The starting design is an 88-residue minibinder that lays its second and third helices, and the loop between them, across the strands of a DUF3168 domain-containing protein.

Target: MRDHESALQQALIAHLRADSAIRALLGEPARVWDQAPRDVDWPWLAVGRSESRPVAADGCGVEHTLSLRCASLFSGTEEARAVLAAVRAALHEATLEADGVRTVSIRAIYADVFRSNDQKRIWGVVRVRAVTEEI

Starting binder: MEKEVREKVRKEARIRLRKMIEKKIEEGDTDLSGKDSIAFRMTFNFLDGEIGDIVDLDDDADFQKYENELYDIFEEVFEELKKELLGQ

Computed backbone of the complex, before any changes:
Amino acid sequence: MRDHESALQQALIAHLRADSAIRALLGEPARVWDQAPRDVDWPWLAVGRSESRPVAADGCGVEHTLSLRCASLFSGTEEARAVLAAVRAALHEATLEADGVRTVSIRAIYADVFRSNDQKRIWGVVRVRAVTEEI
Amino acid sequence: MEKEVREKVRKEARIRLRKMIEKKIEEGDTDLSGKDSIAFRMTFNFLDGEIGDIVDLDDDADFQKYENELYDIFEEVFEELKKELLGQ
């Protein structure tokens, strides 16, 4: 069985980094990380907690739920909301592929934008659900 | 995180999750749909609140470390409450 989790993460980051709306918001090269560097410029997007479980009786499918977290220093929610909208649009009808694994489906299932308790930061989050299979 | 902090987090999480689960059961949601959204929002509230003085929210590595620890605690508590309240 192939490493569906690694393949999905690799393909997702590459896909988002290639997206024109994402690049317009997160810079060149687009600030999309599996773990953001300590001194990275803002705004940025990082892949967070991921969970997976096998699906289907044939054992060749994996279901994933993972997070994307947007960090923003803009004075309001507009920047973070734009990033989340671009992420949702980039995943719409997308088929991602890496290392002999491809998505059967991928979509945003939850999104929220909120201000930190100390009022200094805006966080955006998207929860993503995907099903992958071996090619 | 340290054992004493973990126990305080676990106690607080149990109180909050119990209220949420009881509300969902009252509304007829015995599948407890939206569990992931509940756990996510609670995790962020704890990172920014109850353990906010030990987490560096600007350091994504530190954020992710504590996020994972909190999520594991919340899953444990959730499963305990599910058995207690629904017999599952």
């Amino acid at each position: 069985m192939r490493d569906h989790e690694s393949a999905l993460q690799q393909a997702l980051i590459a896909h988002l980094r290639a997206d024109s709306a994402i690049r317009a918001l997160l810079g060149e090269p687009a600030r999309v990380w599996d773990q953001a560097p300590r001194d990275v410029d803002w705004p940025w997007l990082a892949v967070g907690r991921s969970e997976s479980r096998p699906v289907a009786a044939d054992g060749c499918g994996v279901e994933h739920t993972l997070s994307l977290r947007c960090a923003s220093l803009f004075s309001g929610t507009e920047e973070a909301r734009a990033v989340l909208a671009a992420v949702r649009a980039a995943l719409h009808e997308a088929t991602l592929e890496a290392d002999g694994v491809r998505t059967v489906s991928i979509r945003a299932i939850y999104a929220d934008v909120f201000r930190s308790n100390d009022q200094k930061r805006i966080w955006g989050v998207v929860r993503v659900r995907a099903v992958t299979e071996e090619i | 995180m340290e054992k004493e902090v973990r126990e305080k987090v676990r106690k607080e999480a149990r109180i909050r999750l119990r209220k949420m689960i009881e509300k969902k059961i009252e509304e007829g949601d015995t599948d407890l749909s939206g569990k992931d959204s509940i756990a996510f929002r609670m995790t962020f509230n704890f990172l920014d609140g109850e353990i906010g003085d030990i987490v560096d929210l600007d350091d994504d590595a530190d954020f992710q470390k504590y996020e994972n620890e909190l999520y594991d605690i919340f899953e444990e508590v959730f499963e305990e409450l599910k058995k207690e309240l629904l017999g599952q």

On helix 2, F40 and F44 rest on a largely hydrophobic patch of the target that includes Y110, F114, W123 and V125. Farther along, the binder's D58, D60 and D72 pair with target arginines R121, R69 and R49. Every structure and every shift in binding described here comes from computation, not from measurement.

## Candidate 1: F40Y+D60E+N68D

Binder F40 sits against target Y110 and V125, D60 engages target R69 and the A36 backbone, and N68 hydrogen-bonds to target R49. What do three conservative swaps do?

Result: Predicted binding is reduced. Y40 gains hydrogen bonds to target S67 and R127, but E60 loses the backbone bond and D68 only grazes R49. The losses may outweigh the gains, though the edits cannot be separated here.

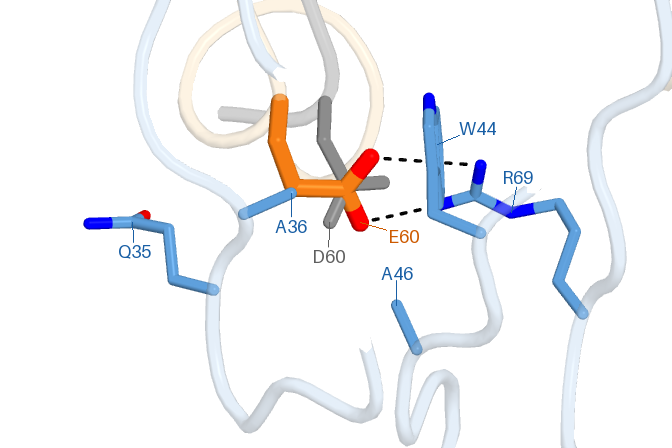
D60E, with the old side chain in gray, the new one in orange, and target Q35, A36, W44 and R69 in blue. Dashes in these pictures mark polar contacts in a single prediction; the description keeps to bonds found in a majority of the models.

## Candidate 2: G49E

G49, on the binder's helix 2, just brushes target N117. Does a glutamate there matter?

Result: Predicted binding is essentially unchanged, and the starting design remains the incumbent, the best so far. E49 finds no lasting partner, and its neighbor D48 loses a backbone hydrogen bond to N117.

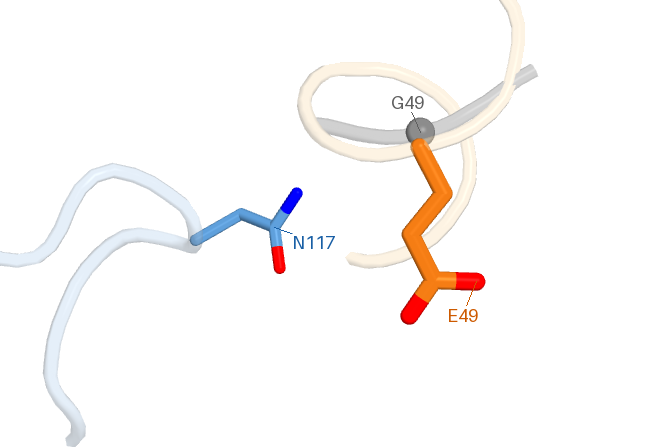
G49E beside target N117.

## Candidate 3: D48H+L57W+D60M

Binder D48 contacts target S116 and N117, loop residue L57 skims target R69 and W123, and D60 pairs with R69. How do larger side chains fare?

Result: This is a much poorer predicted binder, with no reliable placement on the target. Removing two interacting aspartates is a plausible cause, as is the added bulk.

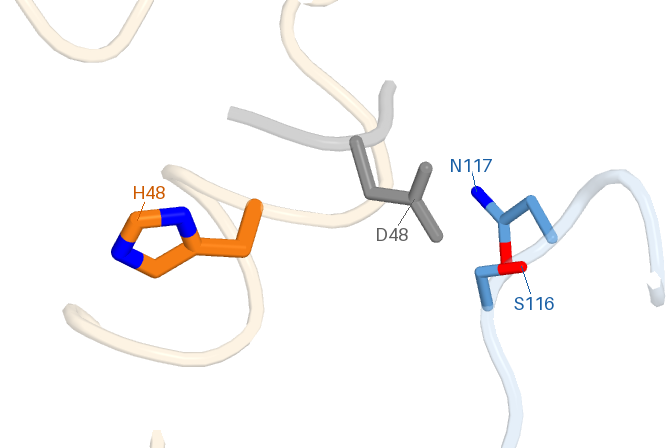
D48H, overlaid on the incumbent's pose, near target S116 and N117.

## Candidate 4: F40S+L57E+N68R

Binder F40 covers target Y110 and V125, L57 lies near target W123, and N68 bonds to target R49. What if these positions become more polar?

Result: The combination is computed to be strongly unfavorable, and its pose is uncertain. Serine may leave the hydrophobic patch uncovered, while R68 could repel target R49.

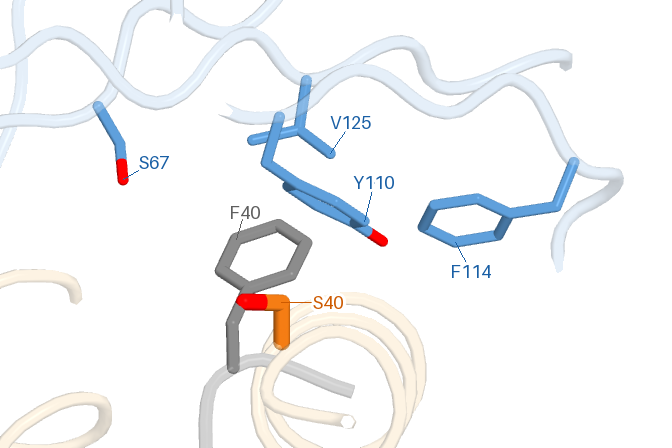
F40S with target S67, Y110, F114 and V125.

## Candidate 5: D60E

At the start of helix 3, D60 nestles against target A36 and W44, bonding to the A36 backbone and to R69. What does one extra methylene do on its own?

Result: The edit is predicted to diminish binding. No dependable pose emerges, but the charge is the same, which suggests that aspartate's shorter reach matters.

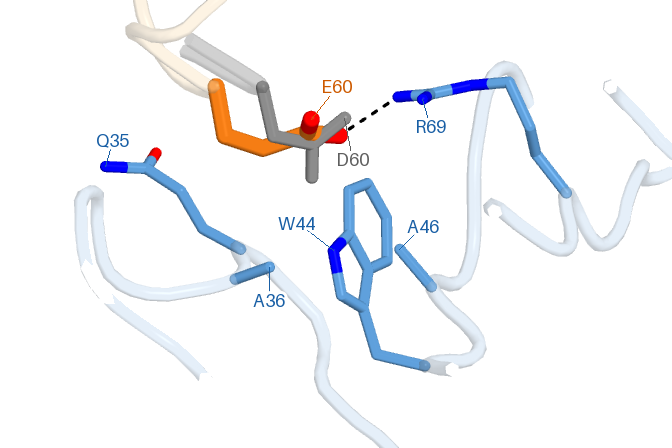
D60E among target Q35, A36, W44, A46 and R69.

## Candidate 6: S37K+F40Y+N45S

Along helix 2, S37 touches target Y110, F40 touches target Y110 and V125, and N45 has no regular partner. How does the design respond to changing all three?

Result: Predicted binding is improved, and all three edits enter the incumbent. Y40 hydrogen-bonds to target S67 and leans on target V125 and R127, while K37 stays against Y110 and S45 remains unengaged. Tyrosine plausibly suits a spot where hydrophobic surface meets polar groups, but the gain belongs to the set.

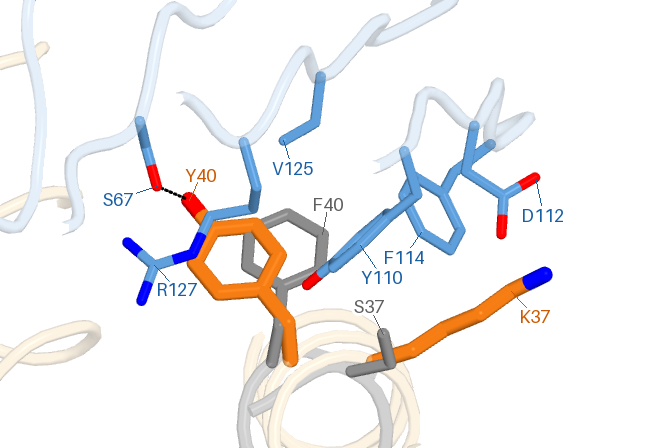
F40Y and S37K with target S67, Y110, D112, V125 and R127.

## Candidate 7: F63Y

F63, on helix 3, lies against target R69 and W123. What does adding a hydroxyl to this ring do?

Result: The edit is computed to be unfavorable and is set aside. Y63 keeps R69 but leaves W123, and binder Y40 comes off target R127. The hydroxyl may nudge the ring enough to disturb the fit.

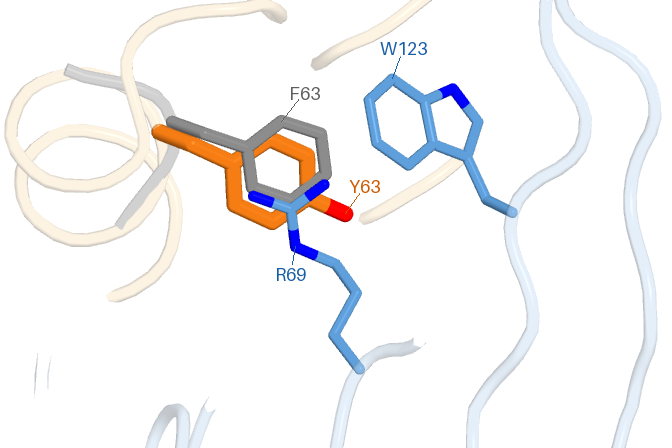
F63Y next to target R69 and W123.

## Candidate 8: T43I

T43 belongs to helix 2 but makes no sustained contact with the target. Does isoleucine change anything?

Result: This is a better predicted binder and becomes the incumbent. I43 also stays clear of the target, so direct contacts cannot explain it. Elsewhere, binder D36 settles against target R127 and escapes the like charge of target E51. Isoleucine, more hydrophobic and more at home in helices than threonine, may steady the binder itself.

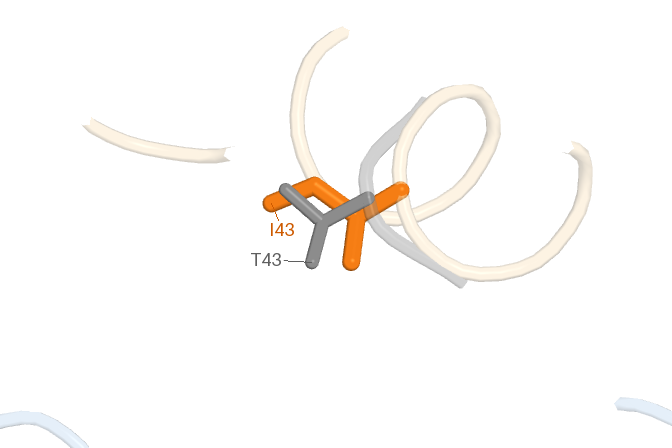
T43I, with no target residue near enough to draw.

## Candidate 9: K37D

The incumbent's K37 rests on target Y110. What happens when its charge is reversed?

Result: Predicted binding is reduced, so lysine stays. D37 still touches Y110, but an acid may be unwelcome with target D112 nearby.

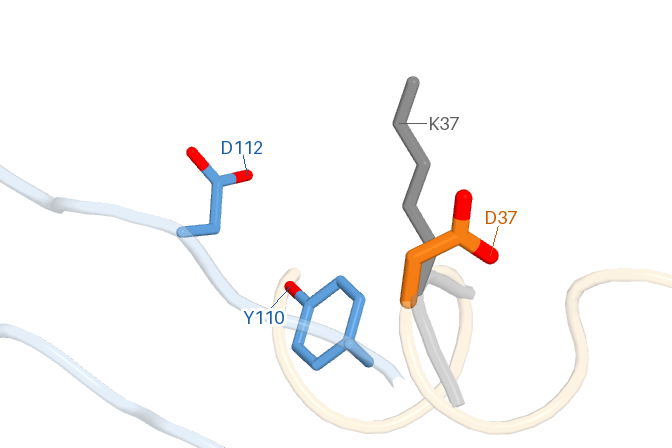
K37D near target Y110 and D112.

## Candidate 10: D48Y+A61T+E67S

Binder D48 holds the target loop at S116 and N117, A61 meets target Q35, and E67 lightly contacts target G48, R49 and S67. What follows from replacing them together?

Result: The edits are predicted to diminish binding sharply. The binder shifts, Y48 lands on target F114 and W123, and T61 and binder S67 contribute little or no contact. Binder D36 trades target R127 for R129. The new ring may pull helix 2 out of position, though no edit is tested alone.

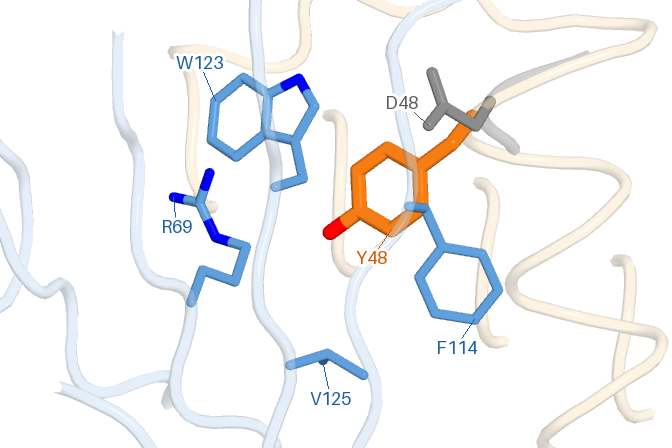
D48Y, with the old binder overlaid on the new pose, near target R69, F114, W123 and V125.

## Candidate 11: D60T

Binder D60 combines a hydrogen bond to the target's A36 backbone with a salt bridge to target R69. How does a short, neutral, polar residue compare?

Result: This is a poorer predicted binder. T60 preserves the hydrogen bond and the packing against A36 and target W44, but the salt bridge is gone, which points to a role for the charge.

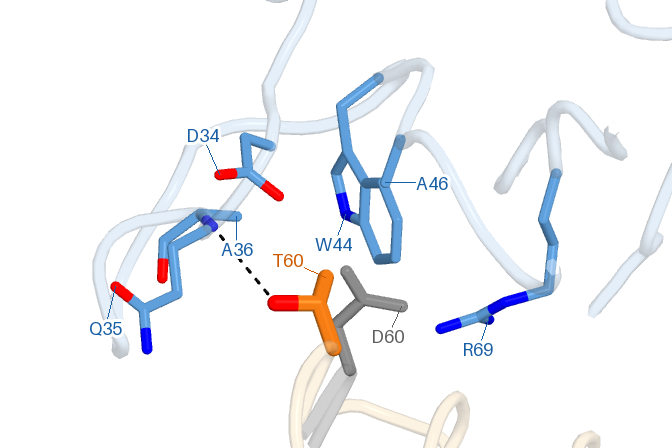
D60T with target A36, W44, A46 and R69.

## Candidate 12: D48E+D60L+E67D

Binder D48 bonds to target N117, D60 pairs with target R69, and E67 sits loosely by target R49. What if two acids change length and the other becomes leucine?

Result: Predicted binding is greatly reduced, and the binder cannot be placed with confidence. D60L is a reasonable suspect, since leucine can make neither of aspartate's polar interactions, but the other edits may contribute.

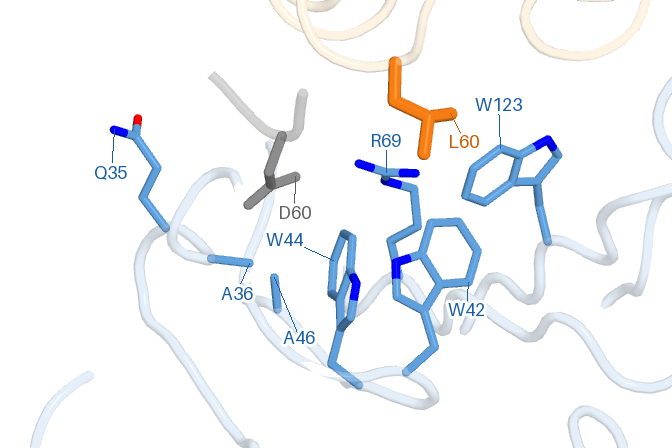
D60L, overlaid on the incumbent's pose, among target A36, W42, W44 and R69.

## Candidate 13: Y40F

The incumbent's Y40 lies across target Y110, V125 and R127. What does returning to phenylalanine do?

Result: The reversion is computed to be strongly unfavorable. F40 still reaches V125 and R127, but the pose moves and binder F44 loses V125. Only the hydroxyl has been removed, so it probably helps position helix 2 in this version of the binder.

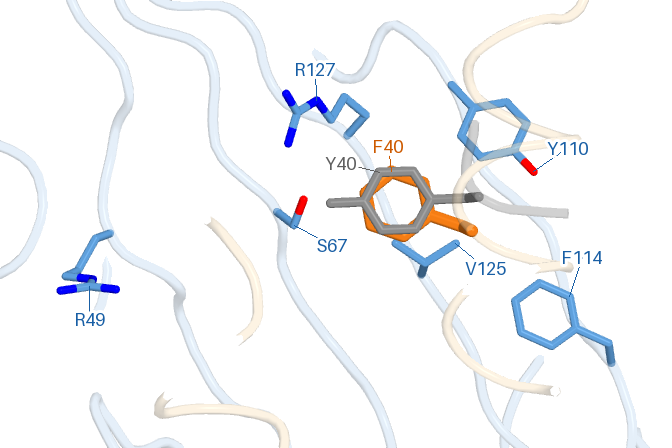
Y40F with target S67, Y110, V125 and R127.

## Candidate 14: D59Y

In the binder's loop, D59 forms a salt bridge with target R38. How does an aromatic ring do in its place?

Result: This is a far poorer predicted binder, and its position on the target is unresolved. Tyrosine can stack against arginine, but that apparently does not replace the charge pair here.

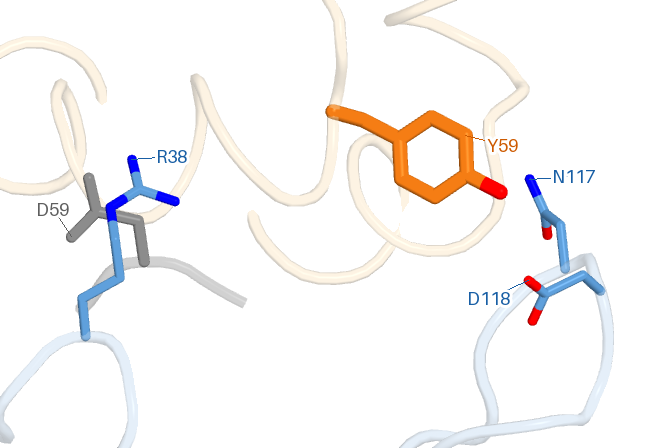
D59Y, overlaid on the incumbent's pose, near target R38, N117 and D118.

## Candidate 15: Y40I

Binder Y40 presents a flat ring to target Y110, V125 and R127. What about a branched aliphatic side chain?

Result: Predicted binding is greatly reduced, with no trustworthy pose to inspect. Isoleucine lacks both the ring and the hydroxyl, so hydrophobicity alone seems insufficient.

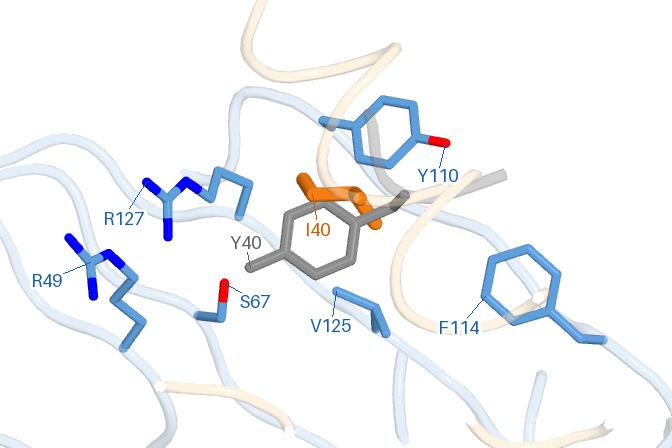
Y40I with target Y110, F114, V125 and R127.

## Candidate 16: F63Y

In the incumbent, which now carries I43, F63 rests on target R69. What does tyrosine do in this setting?

Result: The edit is predicted to boost binding and is kept. Y63 stays on R69, binder Y40 gains target F114, and binder E67 hydrogen-bonds to the target's R49 backbone, although D48 loosens its hold on the target loop. The contacts of Y63 do not explain the reversal from candidate 7. Only T43I distinguishes the two, so the effect may depend on how the binder's helices settle together.

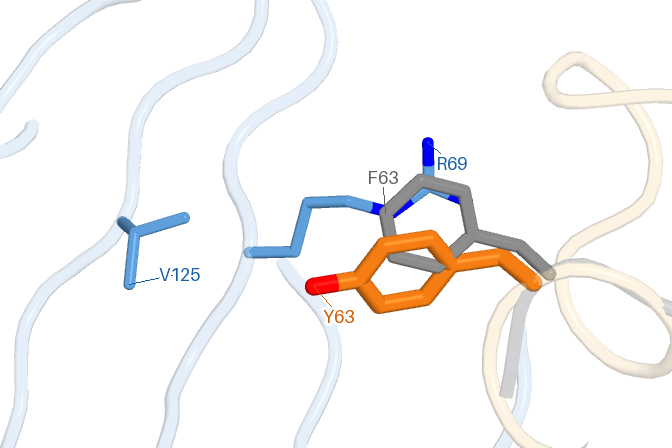
F63Y beside target R69 and V125.

## The resulting design

The best design carries S37K+F40Y+T43I+N45S+F63Y. It is a far better predicted binder than the starting design, with a confidently modelled interface.

Final binder: MEKEVREKVRKEARIRLRKMIEKKIEEGDTDLSGKDKIAYRMIFSFLDGEIGDIVDLDDDADYQKYENELYDIFEEVFEELKKELLGQ

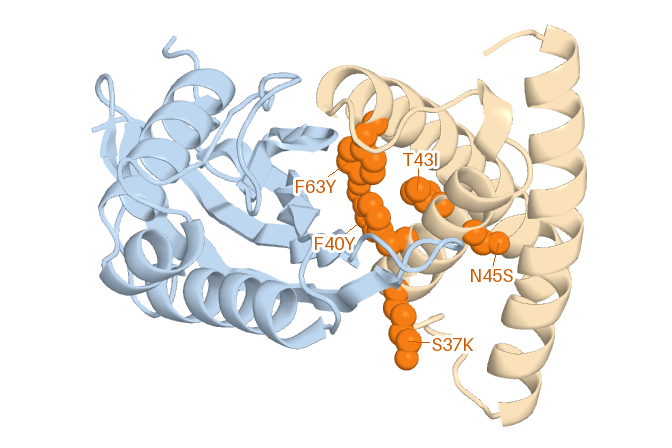
The final complex, with the target in pale blue, the binder in pale orange, and side chains that differ from the start as orange spheres.

## What this target wants

The predictions favor an aromatic face on helix 2, with Y40 and F44 covering target Y110, F114, W123 and V125. Position 40 does best as tyrosine, whose hydroxyl can reach target S67 or R127. Around it, binder D36 and R41 pair with target R127 and D112, and lysine is preferred to aspartate at 37. Away from the interface, isoleucine is favored over threonine at 43, and tyrosine at 63 is computed to help only once I43 is present.

They also favor acids facing the target's arginines: binder D58 with R121, D59 with R38, D60 with R69 and D72 with R49. Single edits support D59 and especially D60, where both charge and short reach appear to count, while the case for D58 and D72 rests on modelled contacts alone.

The changes to avoid, by these predictions, are replacing D59 or D60 and taking the ring or hydroxyl from Y40. Binder D48 also deserves caution: every candidate that changes it is a much poorer predicted binder, although each carries other edits too.